# A minibinder against a DUF3168 domain-containing protein

The starting design is a helical minibinder of 66 residues, modelled against the strands and neighbouring loops of a DUF3168 domain-containing protein.

Target sequence: MARKGLTQIELEMYAALEELMGNTIKGTFYPSEVRPLEATTEDAVLTVSNATADQIQEGRARLNIYVPDINNGGESLVPDKGRLAELEAITDTVVEKLNEADTAYTFDLFQATATIAVPGKSEHFVNIGIHFKLATFSN

Starting binder: SLLDDFMEFLSQYLMPSEVQKIYDKLMEDGVDEDDFDDIIELMKKNFPGAFTEEMYEEFKEFLEER

Co-folded model of the target and the binder:
Amino acid sequence: MARKGLTQIELEMYAALEELMGNTIKGTFYPSEVRPLEATTEDAVLTVSNATADQIQEGRARLNIYVPDINNGGESLVPDKGRLAELEAITDTVVEKLNEADTAYTFDLFQATATIAVPGKSEHFVNIGIHFKLATFSN
Amino acid sequence: SLLDDFMEFLSQYLMPSEVQKIYDKLMEDGVDEDDFDDIIELMKKNFPGAFTEEMYEEFKEFLEER
């Protein structure tokens, strides 16, 4: 069968986005579960989950781009809204790069790109929600 | 439990370590694991900005689709 495991899908998507992320973010682009807990740099993390279908394998992935909060003269750190907005704006380019990489996949967005506060840490992330479909063939 | 459903929902947005931080904090605060309002109130209190109004509406839909 032409179905792929979640790790293979994640690594293929990671490879498809590696150049874009390397040219965009100031820190490191990680696959899932690899970003250090104590990281303070502008990093990206790709995570894939799979909602298995019969003859079409499909699922969701999230590209989270973490941006440290900044000191803007106040008593506490605040979101870096300028940088967050810049990163939110790459959403269509992310989808475009994914669709260019492998014709066996179709990628689109399943939600609006949003900024979310990281629980318990002075940072926010841009969350890009990606839906993928992969055609699979029975013997 | 309803709290387990909430964690599964949050996993669509957050990394496993981030979901675990939320779970640990809510349990530390003594959340009622089957009380929708308690879960949401403690979530908003402890993690402002991590649970948006859009996420709130989506969570309600998630529960209805069970």

On the binder's helix 1, Q12 makes a backbone hydrogen bond to the target's R62, and Y13 lies against the target's R62 and I116. Binder L14 rests on target F125, while binder E18, I22 and F47 gather around target P119. The backbones of binder G49 and target A117 are hydrogen bonded, and M55, on the binder's helix 4, meets target I116.

Every structure and effect described here is predicted by a model, and no binding has been measured. Each round makes replacements in the binder and compares the result with the template, the best design so far.

## Helix 4 and the loop after helix 1

Round 1 makes E58Q and E65N in helix 4, where neither glutamate has a steady contact with the target. The variant is less likely to bind, by the model, and has no reliable placement. Since neither replacement removes a stable interaction, the contacts offer no explanation.

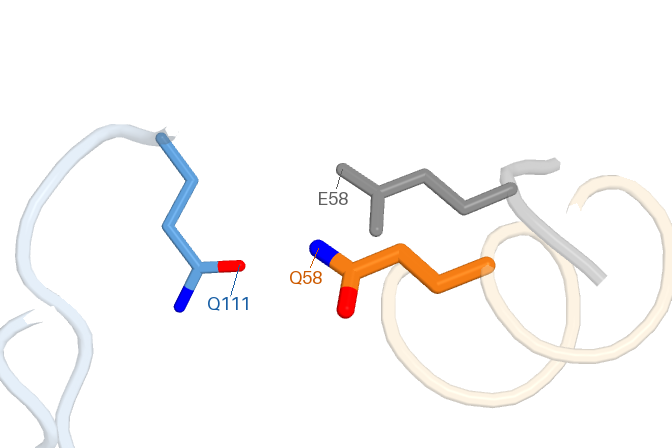
E58Q near target Q111, with the old side chain in gray, the new one in orange and the target in blue. Only one of the repeated predictions is pictured each time, with dashes for its possible hydrogen bonds; only those that persist from model to model count as bonds in the text.

Round 2 pairs L14F with K21R. The leucine sits on target F125, and the lysine only grazes target P119. This pair is predicted to strengthen binding and is carried into the template. F14 keeps F125 and also reaches target I116 and P119, while R21 hydrogen bonds to the P119 backbone and lies against target G120. The broader aromatic ring plausibly covers this nonpolar patch better, though either replacement could supply the gain.

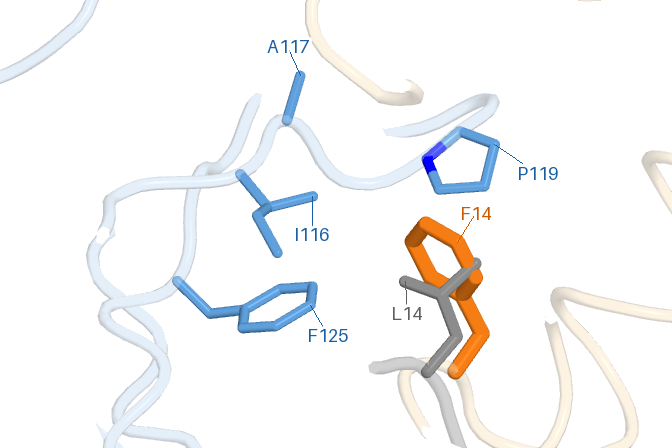
L14F among target I116, A117, P119 and F125.

## Along the target's A117 to P119 and R62

Round 3 tries E18S and A50H. Binder E18 leans on target V118, close to the like charge of target E123, and binder A50 sits against target A117. By the model, binding becomes much less likely, and no dependable pose emerges. Histidine may be too bulky beside A117, or serine too small to keep the packing at position 18.

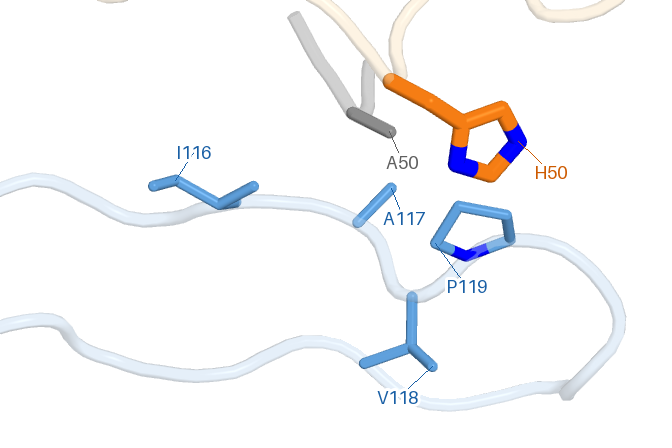
A50H beside target I116, A117, V118 and P119.

In round 4, Q12I and R21M alter the residues that hydrogen bond to target R62 and to the backbone of target P119, respectively. Predicted binding is essentially unchanged, so the template stays. I12 rests against target R62 and F110, and M21 against P119, but both hydrogen bonds disappear, as does binder E18's contact with target V118. Nonpolar packing may roughly make up for the lost bonds.

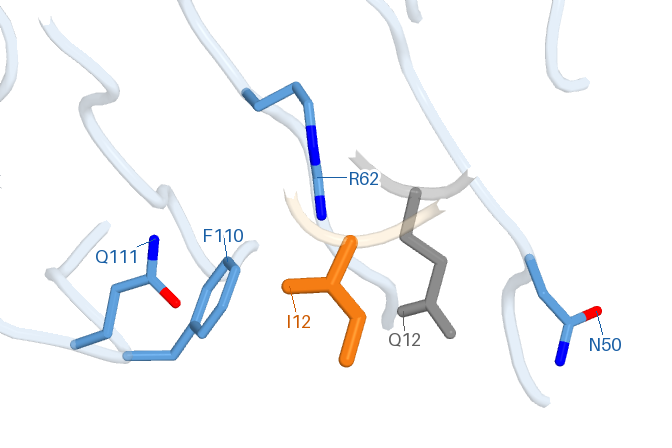
Q12I with target N50, R62, F110 and Q111.

Round 5 combines Y13R and E18L. The tyrosine lies on target R62 and I116, with a backbone hydrogen bond to target N64, and the glutamate touches target V118. The combination is predicted to weaken binding sharply, and the model cannot settle on a pose. Trading an aromatic ring for a positive charge next to R62 is a plausible cause, although the leucine may contribute.

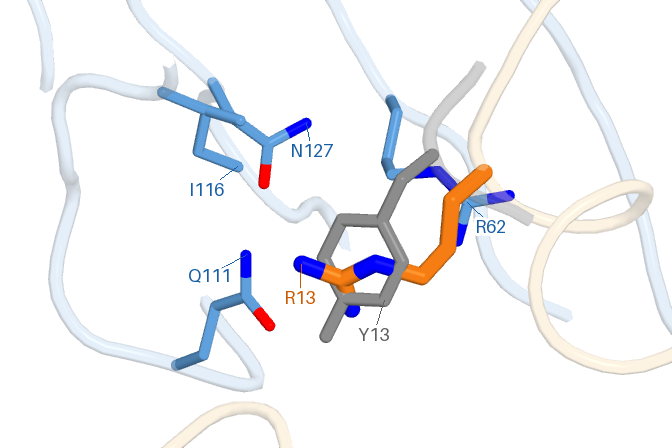
Y13R overlaid on the template's pose, near target R62, Q111, I116 and N127.

Round 6 introduces T52Y and E54F. The threonine brushes target T115 and I116, and the glutamate brushes target Q111 and A112. This design is far less likely to bind, by the model, with no convincing docked position. A light contact need not mean spare room, and one or both rings may crowd the interface.

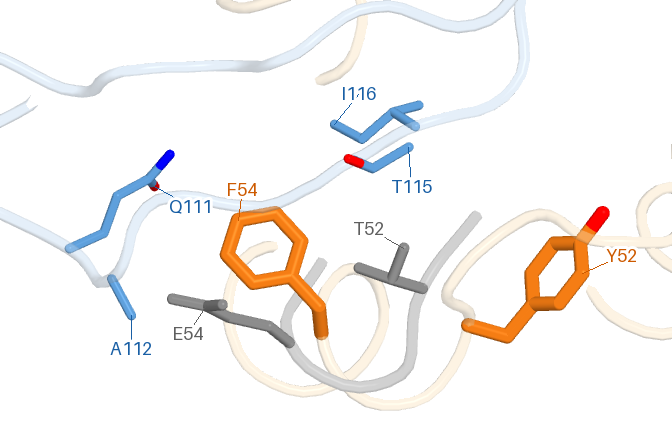
T52Y and E54F overlaid on the template's pose, beside target Q111, A112, T115 and I116.

Round 7 makes Y13D, at the tyrosine covering target R62 and I116, and G49W, at the glycine whose backbone pairs with target A117. Predicted binding weakens greatly, and the binder's placement is uncertain. Aspartate might complement R62 in charge, but it cannot supply the ring's packing surface. Tryptophan could also disturb a loop shape that glycine adopts easily.

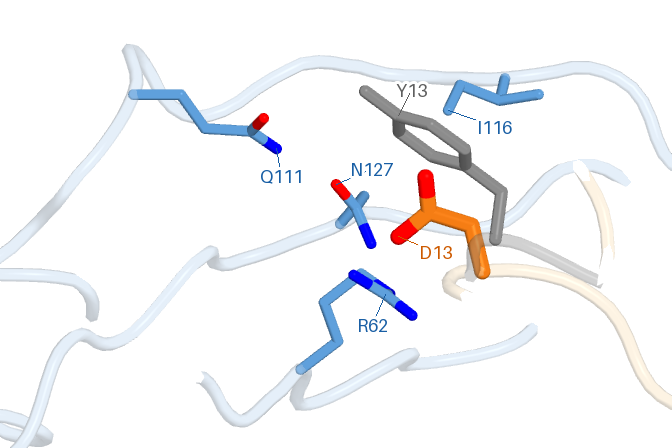
Y13D overlaid on the template's pose, near target R62, Q111, I116 and N127.

## Helix 2 and the binder's loops

Round 8 brings together R21I and E65N. The arginine bonds to the backbone of target P119 and lies on target G120, while the glutamate has no lasting contact. The result is more likely to bind, by the model, and becomes the template. I21 only skims P119 and G120, and N65 still has no steady partner, so the contacts do not explain the gain. The arginine's hydrogen bond appears dispensable.

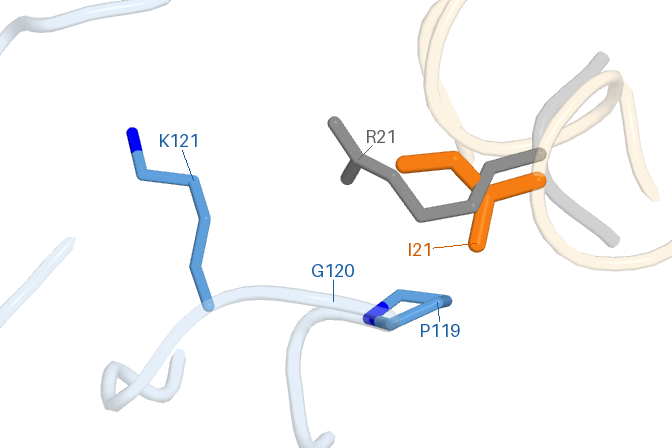
R21I next to target P119, G120 and K121.

Round 9 tests F14W and E54N. The phenylalanine spans target I116, P119 and F125, and the glutamate lightly touches target Q111 and A112. These replacements are predicted to weaken binding considerably. Yet W14 keeps the same partners, and N54 hydrogen bonds to Q111. Binder I21 settles onto P119, while binder E18 leaves it and bonds to target Y66. The larger ring may be displacing its neighbours, but the contacts reveal no clear cause.

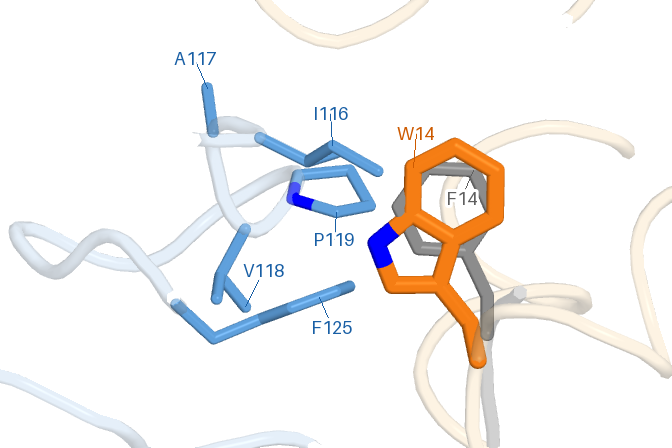
F14W among target I116, A117, V118, P119 and F125.

Round 10 makes M15L, where methionine grazes target R35 and Y66, and G49Q, at the backbone link to target A117. The model rates this variant much less likely to bind. L15 skims target T47 and Y66, and Q49 keeps the backbone bond. Binder I21 moves against target P119, and binder E18 is no longer close to target E123. None of this looks costly, so strain from losing glycine is only a tentative explanation.

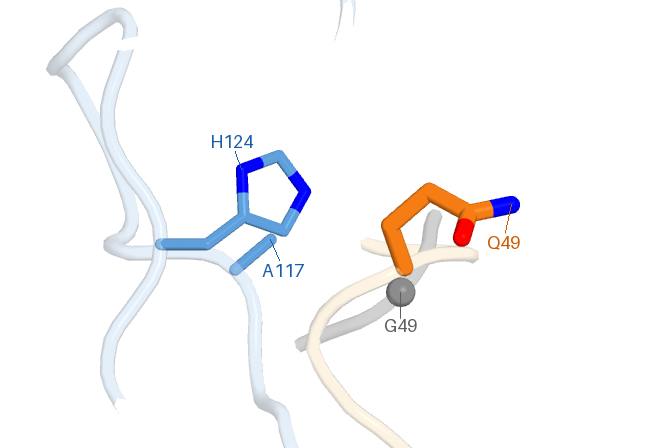
G49Q beside target A117 and H124.

Round 11 joins E18T with E58Q. Binder E18 rests on target V118 and P119 near the negative target E123, while binder E58 has no steady partner. Together they are predicted to strengthen binding, and both enter the template. T18 keeps P119 without the charge repulsion, and Q58 hydrogen bonds to target R60 and lies on target F110. Binder Q12 gains a hydrogen bond to target R62, binder M15 meets target L37, and binder A50 reaches P119.

Charge relief may help, but serine and leucine at position 18 also remove the charge and appear in poorer designs. E58Q and E65N, unfavourable together in round 1, are now both in the template, which suggests that their effect depends on the surrounding sequence.

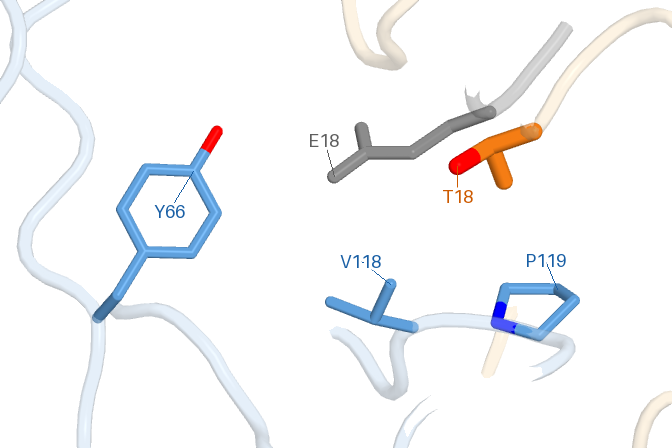
E18T with target Y66, V118 and P119.

## The flanks near the target's L37 and R60

Round 12 tries F14A and S17W. The phenylalanine covers target I116, P119 and F125, and the serine just reaches target L37. Binding is far less likely, by the model, and no trustworthy pose remains. Alanine probably leaves a gap over the nonpolar patch, and tryptophan may be too large beside L37.

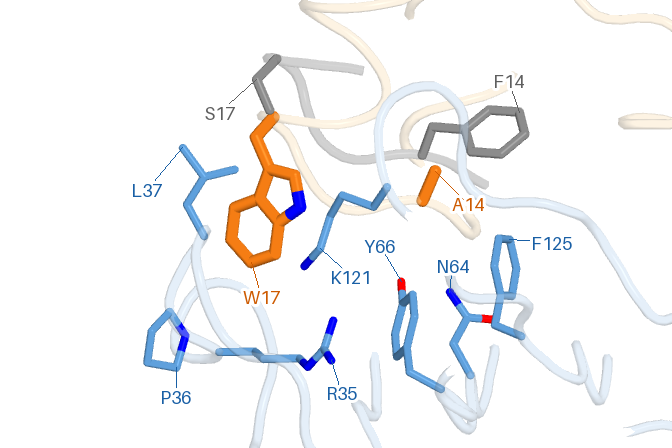
F14A and S17W with target R35, L37, N64, Y66 and F125.

Round 13 makes S17I, at the same light contact with target L37, and A50V, where alanine sits on target A117 and P119. A large weakening of binding is predicted. I17 still only grazes L37, and V50 keeps alanine's partners. The contacts leave this unexplained, though the branched side chains may fit poorly or strain the local backbone.

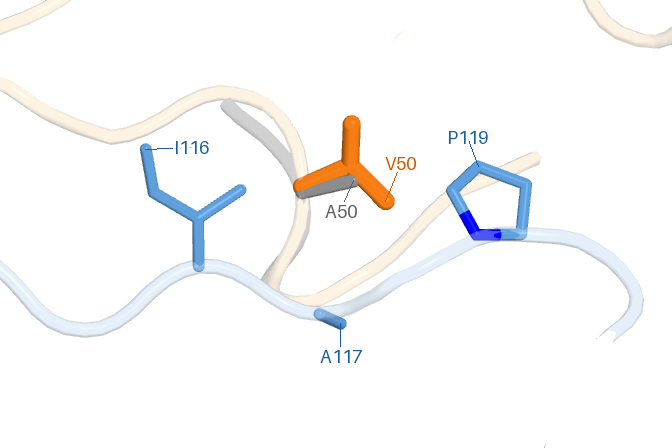
A50V against target I116, A117 and P119.

Round 14 combines S17M with T18L, changing the serine that skims target L37 and the threonine resting on target P119. The variant is much less likely to bind, by the model. M17 now lies firmly against L37, but L18 only brushes target V118 and P119. The gain at the edge may not repay looser packing on the proline.

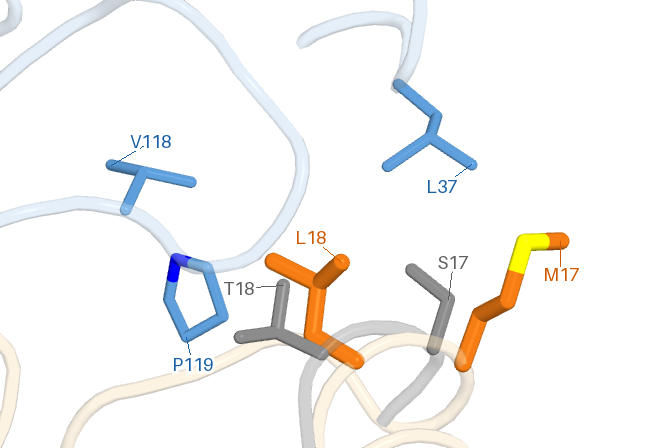
S17M and T18L near target L37, V118 and P119.

Round 15 introduces F47R and E61R. The phenylalanine sits on target P119, and the glutamate forms a salt bridge with target R60. This pair is predicted to weaken binding severely, and the model finds no secure pose. One arginine removes a ring from the proline and the other puts positive charge opposite R60, so either could be responsible.

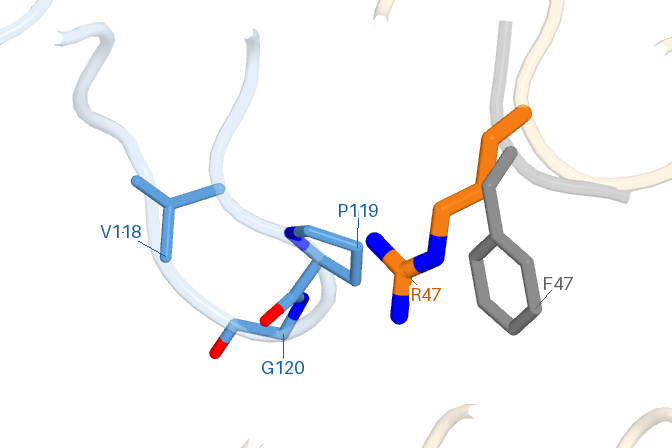
F47R overlaid on the template's pose, by target V118, P119 and G120.

Round 16 makes E54Y and M55F. The glutamate rests on target Q111 and A112, and the methionine on target I116. By the model, the design is far less likely to bind, and its position is unresolved. Rigid rings may not fit where flexible side chains already meet the target.

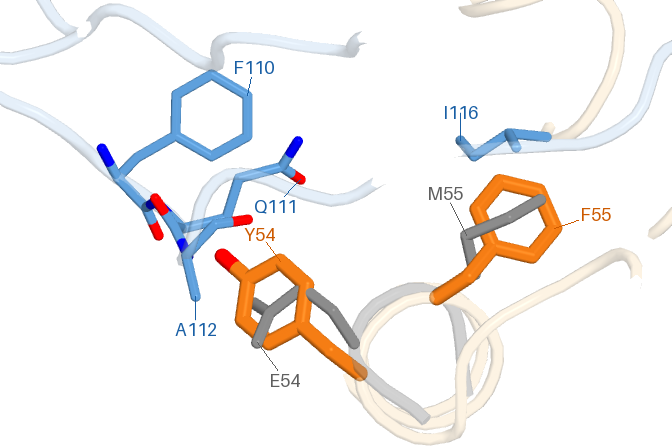
E54Y and M55F overlaid on the template's pose, near target F110, Q111, A112 and I116.

## The whole interface

The best design is the template from round 11, which differs from the start by L14F, E18T, K21I, E58Q and E65N. It has a confidently modelled interface and is far more likely than the starting design to bind, by the model.

Final binder: SLLDDFMEFLSQYFMPSTVQIIYDKLMEDGVDEDDFDDIIELMKKNFPGAFTEEMYEQFKEFLENR

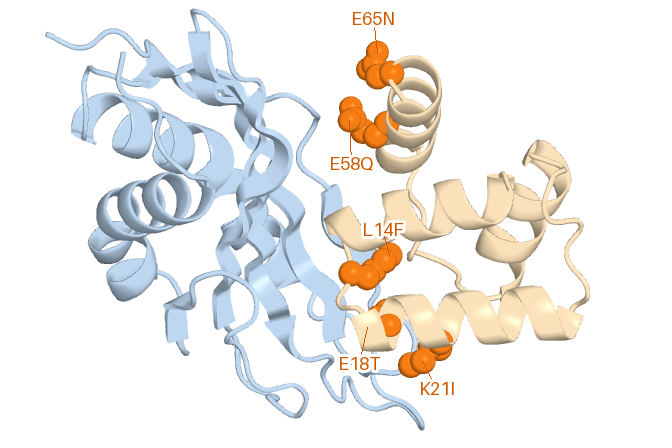
The final complex, with the target in pale blue, the binder in pale orange and the side chains that differ from the start as orange spheres.

The predictions favor a close nonpolar fit over the target's I116, P119 and F125. Binder F14 spans that patch, Y13 and M55 cover I116, and T18, I22, F47 and A50 surround P119. This suggests keeping aromatic rings at binder positions 13, 14 and 47, a compact neutral side chain at 18, and small residues at 49 and 50, where the backbone pairs with target A117.

Around the patch, the predictions favor polar partners for the target's arginines: binder Q12 for R62, and binder Q58 and E61 for R60. Binder positions 12 and 21 also appear to tolerate nonpolar side chains.

Because replacements come in pairs, the cautions are inferences. The predictions argue against positive charge facing the target's R60 or R62, against either alanine or tryptophan at binder position 14, and against extra bulk at binder positions 17, 49 and 50 or aromatic rings at 52, 54 and 55.